# Recognition of the methyltransferase RsmD by a minibinder

RsmD is a bacterial enzyme that methylates a guanine in 16S ribosomal RNA. The site considered here spans a helical stretch and nearby loops and strands, mixing aromatic, amide and charged side chains.

Target sequence: MRIVSGKWRGKRITAPKNLPTRPTTDFGKEALFNILNNRYYFEDLRVLDLFSGTGNISYEFASRGTEEIVAVDMHRECVRFISKTNEELGASIQTVQSDALQWVRRNATQYDIVFADPPYEWEHYEDLAKGIIDHKLLAEGGEAIIEHSDQTDLSHLPGFTEHRRYGHVNFSFFSNPNEIEED

Starting binder, 67 residues: RSRGIKPQTPLSKLIEEIMDVLFKGDAEELEEAKAAIGSVSKEDNEDYEEFEEELVDLMSRIDERLQ

All structures and outcomes here are computed predictions, not assay results. Each round mutates the working design, the best so far, and mutations are carried forward only if the variant improves on it.

## Round 1

With Lys6→Leu and Gln8→Asn in place, the binder is predicted to bind far worse. In the working design, Lys6 hydrogen-bonds to the backbone of target Asn37 and Arg39 and lies against Arg39, Tyr40 and Tyr41, while Gln8 bonds to the backbone of target Asn38. Leucine has no polar tip and asparagine has less reach than glutamine, which may matter, but the variant yields no reliable model of the complex.

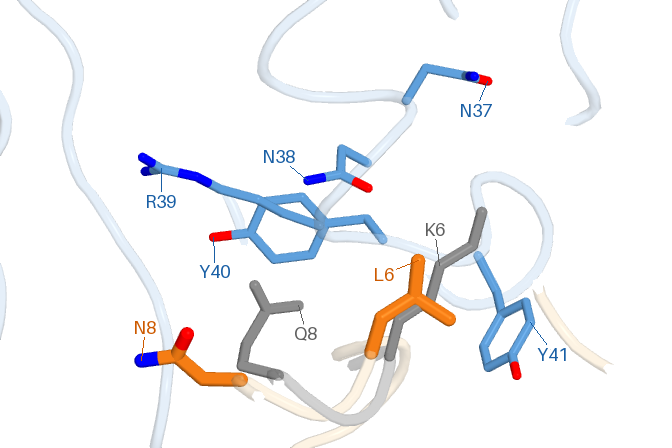
Lys6→Leu and Gln8→Asn beside target Asn37 through Tyr41, with old side chains gray, new ones orange and target residues blue. Only one of the repeated predictions is pictured each time, with dashes for its possible hydrogen bonds; the discussion ignores those that don't recur across predictions.

## Round 2

For Lys6→Val, Asp20→Gln and Phe23→Trp, predicted affinity falls sharply. Besides replacing the lysine, these mutations remove the charge that pairs with target Arg164 and enlarge a ring seated against target Phe27, Glu30, Ala31 and Tyr166. The binder again cannot be placed with confidence, and any of the three could be responsible.

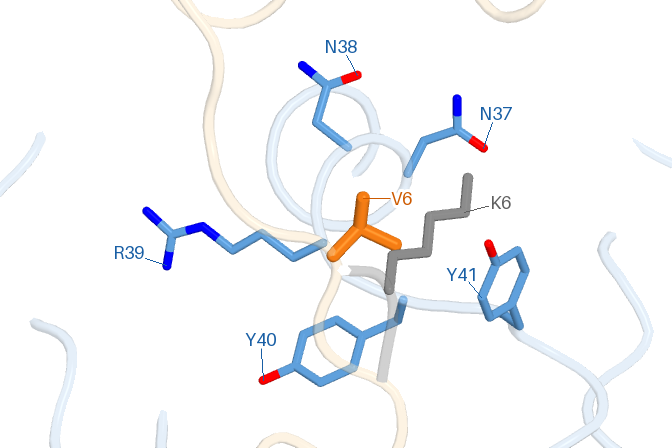
Lys6→Val beside target Asn37 through Tyr41.

## Round 3

Once Arg1→Tyr, Ile15→Ala and Lys24→Gln are introduced, the binder is expected to bind about as before, so the starting design stays. Binder positions 1 and 15 only graze the target in either form. Gln24, like the lysine, bonds to the backbone of target Arg165 and rests on Tyr166, suggesting that this contact needs no positive charge.

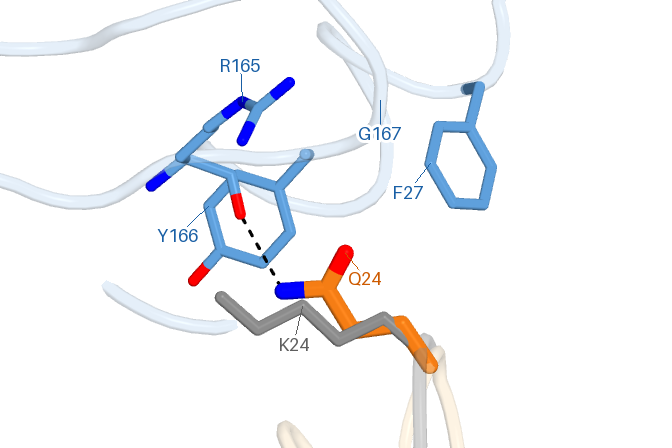
Lys24→Gln with target Phe27, Arg165, Tyr166 and Gly167.

## Round 4

With Ser2→Pro and Ile5→Arg, the binder is predicted to bind better, and both enter the working design. Ser2 has no lasting contact, whereas Pro2 lies against target Glu140 and Gly141. Ile5 simply rests on target Tyr40 and Gly141; Arg5 hydrogen-bonds to that tyrosine and to the glycine's backbone, and forms a salt bridge with target Glu143. Its long, charged side chain appears to suit this polar patch despite the like charge of target Arg39 nearby.

The binder's unchanged Arg3 also engages, reaching target Arg46, Glu68 and the Asp44 backbone. The gain may therefore belong to the whole loop, and neither mutation can be credited alone.

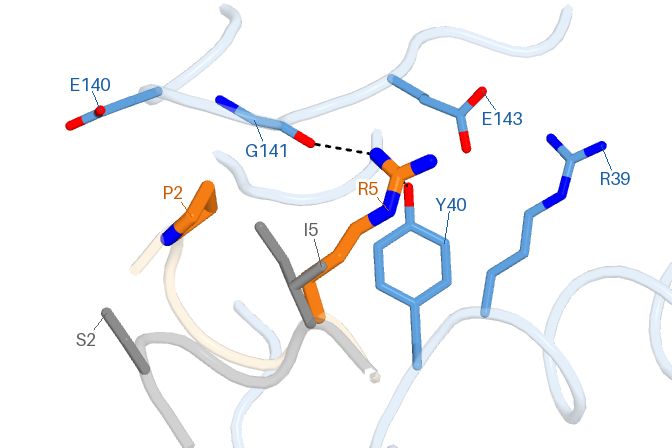
Ile5→Arg and Ser2→Pro with target Arg39, Tyr40, Glu140, Gly141 and Glu143.

## Round 5

For Phe23→His and Lys24→Asn, predicted affinity is roughly retained, and neither is kept. His23 preserves the ring's contacts with target Phe27, Ala31 and Tyr166, loses Glu30, and adds a hydrogen bond to the Phe27 backbone. Asn24 reproduces the lysine's contacts. Such close mimicry probably explains the even result.

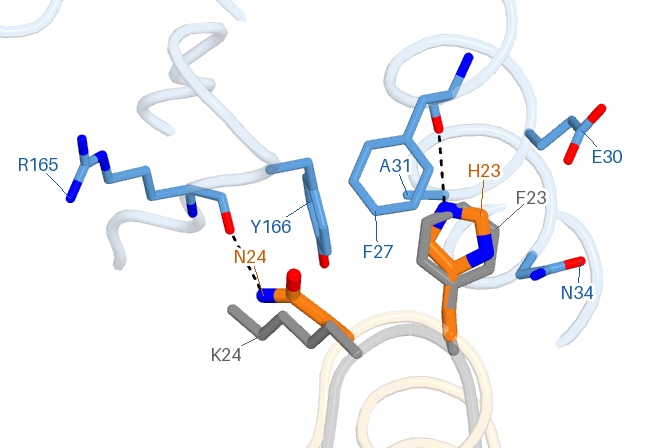
Phe23→His and Lys24→Asn with target Phe27, Glu30, Ala31, Asn34, Arg165 and Tyr166.

## Round 6

Once Met19→Ile and Phe23→His are introduced, the binder is expected to bind more loosely. Met19 touches target Asn34, and Ile19 reaches Ile35 as well. His23 retains most of the ring's packing, though without the hydrogen bond seen in round 5. Elsewhere, binder Gln8 loses its bond to target Asn38, while binder Ile15, Glu50 and Arg61 gain contacts. These changes do not readily explain the decline.

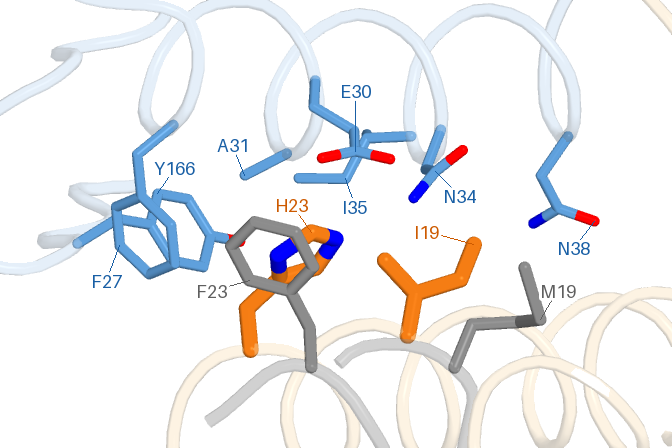
Phe23→His and Met19→Ile with target Phe27, Ala31, Asn34, Ile35 and Tyr166.

## Round 7

With Lys6→Trp and Glu16→Arg in place, predicted binding is far worse, and no dependable bound arrangement emerges. Glu16 forms salt bridges with target Arg39 and Arg164, so an arginine here would probably be repelled by both. Tryptophan also puts a bulky ring where the slender lysine lies along the target. Either change might suffice.

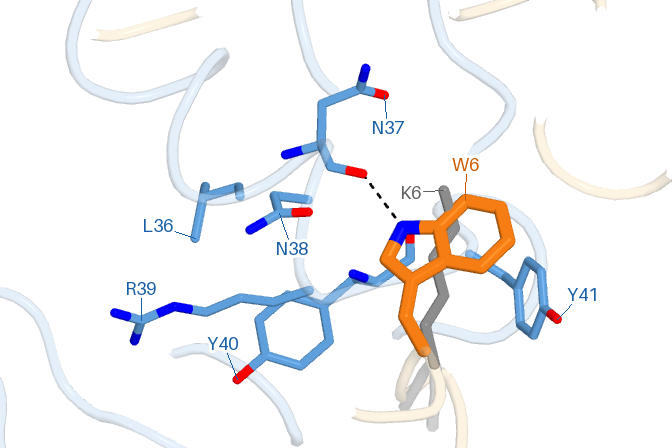
Lys6→Trp beside target Leu36 through Tyr41.

## Round 8

For Gln8→Met and Glu17→Asp, computed affinity diminishes. Methionine cannot replace the glutamine's hydrogen bond to the backbone of target Asn38 and only brushes Arg39. Asp17 keeps the charge but loses the salt bridge to target Arg164, presumably because it is one carbon shorter. Either loss may contribute.

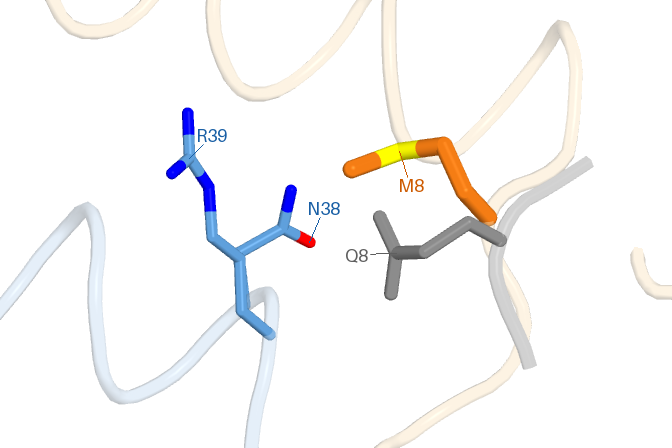
Gln8→Met with target Asn38 and Arg39.

## Round 9

Once Gln8→Ser and Phe23→Pro are made, the binder is predicted to hold the target more loosely. The short Ser8 makes no stable contact. Pro23 still meets target Phe27 and Tyr166 but gives up Glu30 and Ala31. Lacking a backbone amide hydrogen, proline may also disturb the binder's first helix.

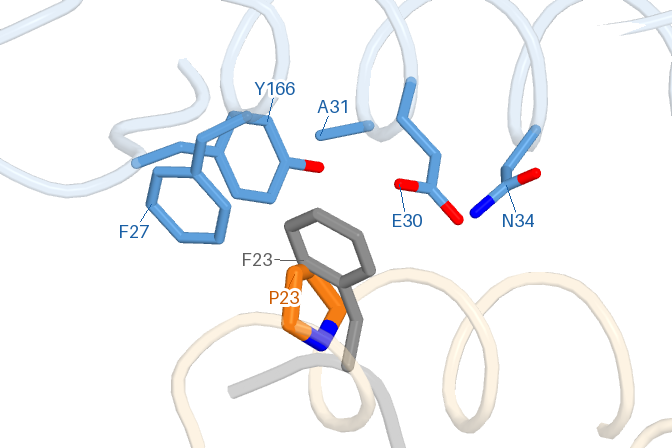
Phe23→Pro with target Phe27, Glu30, Ala31, Asn34 and Tyr166.

## Round 10

With Met19→Ile and Glu54→His, the binder is predicted to bind far better, and both join the working design. Glu54, in the third helix, has no steady partner on the target. His54 hydrogen-bonds to target Asn34 and Asn37 and nestles against both and Asn38. A flat ring that can donate and accept hydrogen bonds seems well matched to this cluster of amides.

Ile19 again adds contact with target Ile35, while binder Gln8 and Glu16 lose hydrogen bonds to target Asn38. Because Ile19 also appears in the unsuccessful round 6, His54 is the likelier contributor, although neither is tested alone.

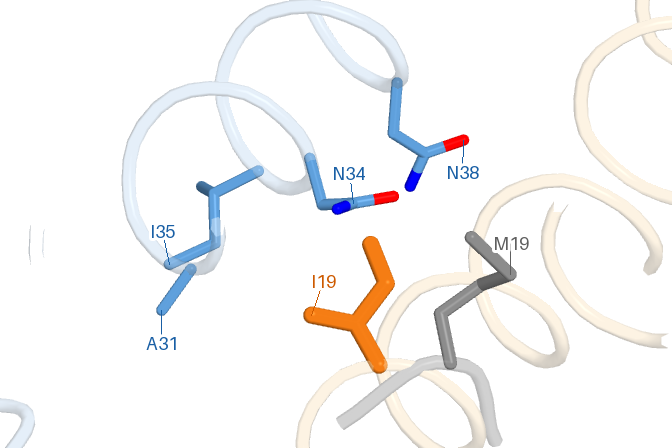
Met19→Ile with target Ala31, Asn34, Ile35 and Asn38.

## Round 11

For Phe23→Ala and Arg61→Gln, modelled affinity holds about level, and the working design stands. Of the ring's partners, Ala23 keeps only target Tyr166, and binder Asp20 and Lys24 lose hydrogen bonds nearby. Gln61 exchanges a salt bridge with target Glu30 for a hydrogen bond to Asn34. Either the ring matters less than its contacts suggest, or the glutamine compensates.

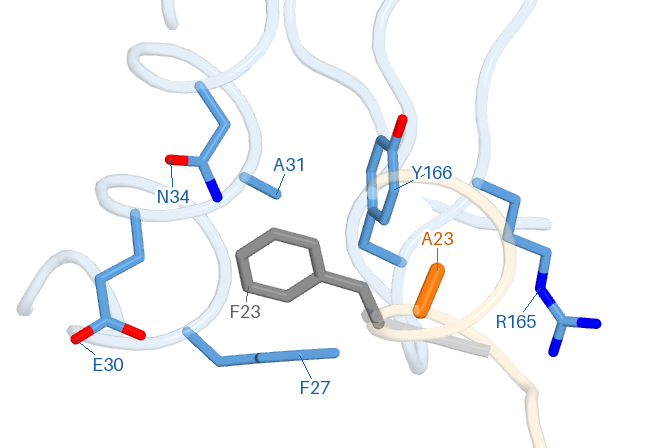
Phe23→Ala with target Phe27, Glu30, Ala31, Asn34, Arg165 and Tyr166.

## Round 12

Once Pro2→Ser, Phe23→Tyr and Arg61→Lys are introduced, the binder is expected to bind less tightly. Ser2 still touches target Gly141, and Tyr23 keeps most of the ring's packing while bonding to target Asn34. Lys61, although positive, loses the salt bridge to target Glu30 and scarcely reaches Asn34. That loss, a more flexible loop or the cost of burying a hydroxyl could each play a part.

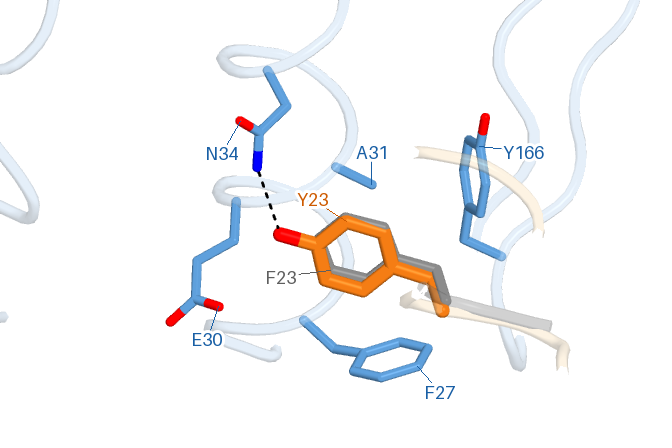
Phe23→Tyr with target Phe27, Glu30, Ala31, Asn34 and Tyr166.

## Round 13

With Pro2→Ser and Phe23→Glu in place, predicted binding is far worse. Ser2 only skims the target. Glu23 lies against target Arg165 and Tyr166, abandoning the helical patch around Phe27, and binder Asp20 and Lys24 lose their hydrogen bonds. A carboxylate is plausibly unwelcome on a partly nonpolar surface bordered by target Glu30.

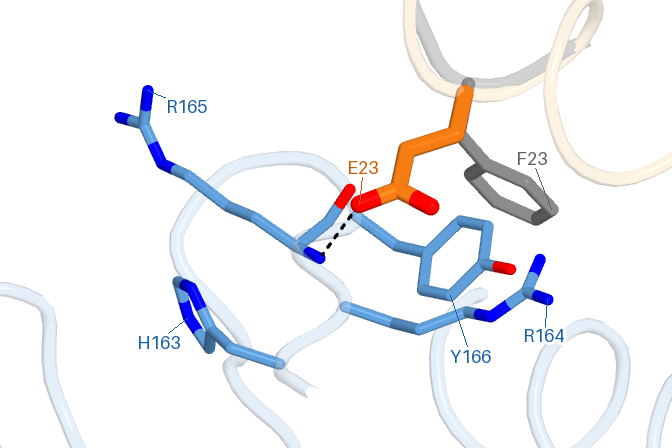
Phe23→Glu, with the old binder laid onto the new pose, beside target His163 through Tyr166.

## Round 14

For Pro2→Ile, Lys24→Asn and Arg61→Gln, predicted affinity improves, and all three are carried forward. Ile2 and Asn24 keep their predecessors' contacts. Gln61 leaves target Glu30 and bonds to Asn34, while binder Asp20 loses its links to target Arg164 and Tyr166. Pairing amide with amide may help, but Gln61 and Asn24 each appear earlier in neutral variants, and the contacts do not settle the source of the gain.

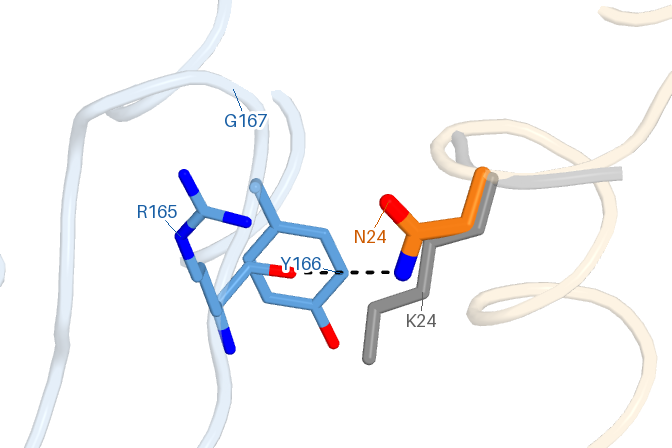
Lys24→Asn with target Arg165, Tyr166 and Gly167.

## Round 15

Once Ser12→Ala and Glu50→Asp are made, the binder is predicted to bind much as before, and neither is kept. Binder position 12 bonds to target Asn38 through its own backbone, which alanine preserves. Asp50, though shorter than glutamate, still hydrogen-bonds to target Tyr41.

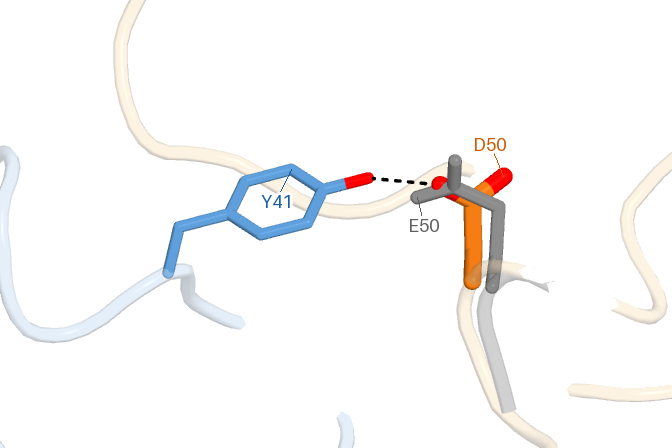
Glu50→Asp with target Tyr41.

## Round 16

With Glu16→Gly and Leu58→Ser, the binder is expected to bind far worse. Glycine forfeits the salt bridges to target Arg39 and Arg164 and may destabilize the helix. Leu58 only grazes the target and Ser58 has no steady contact, yet binder Phe51, His54 and Gln61 all lose contacts with target Asn34 or Asn38. The leucine may help position the third helix, although its effect cannot be separated from the glycine's.

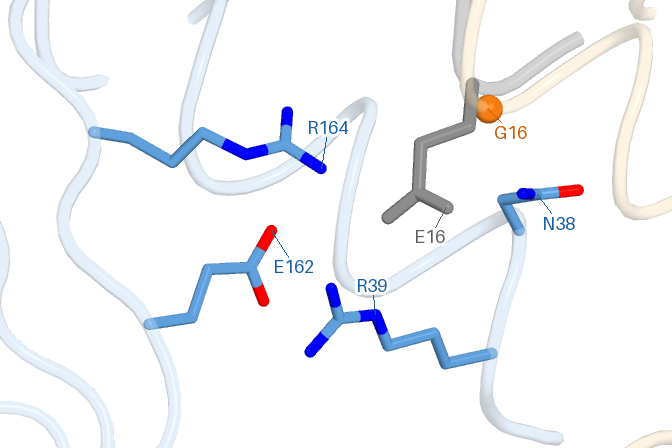
Glu16→Gly with target Asn38, Arg39, Glu162 and Arg164.

## The resulting design

The best design is that of round 14, predicted to bind far better than the start. Its net mutations are Ser2→Ile, Ile5→Arg, Met19→Ile, Lys24→Asn, Glu54→His and Arg61→Gln.

Final sequence: RIRGRKPQTPLSKLIEEIIDVLFNGDAEELEEAKAAIGSVSKEDNEDYEEFEEHLVDLMSQIDERLQ

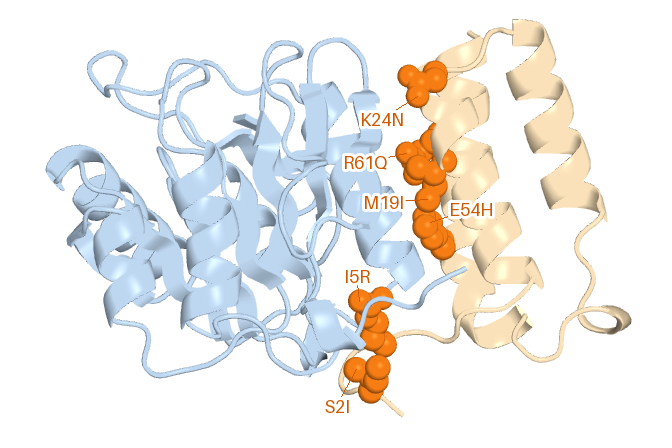
The final complex, with the target pale blue, the binder pale orange and side chains that differ from the start as orange spheres.

## What RsmD asks of a binder

The predictions favor three contact regions. In the binder's opening loop, Gly4 and Lys6 pair with the target's backbone, while long, positive side chains at positions 3 and 5 reach target Glu68 and Glu143. On the first helix, the favored arrangement has glutamate at 16 between target Arg39 and Arg164, a nonpolar side chain at 19, and a hydrogen-bonding one at 24. Phenylalanine remains at 23, although histidine and alanine are tolerated in some combinations. On the third helix, histidine at 54 and glutamine at 61 supply hydrogen bonds to the target's asparagine cluster, and either acidic residue at 50 serves target Tyr41.

The predictions disfavor variants that replace binder Lys6 or Gln8, remove or reverse the charge at 16, or put glutamate, proline, tyrosine or tryptophan at 23. Shortening Glu17, restoring Ser2, and introducing Ser58 or Lys61 also accompany weaker predicted binding. Each caution rests on mutations made in combination.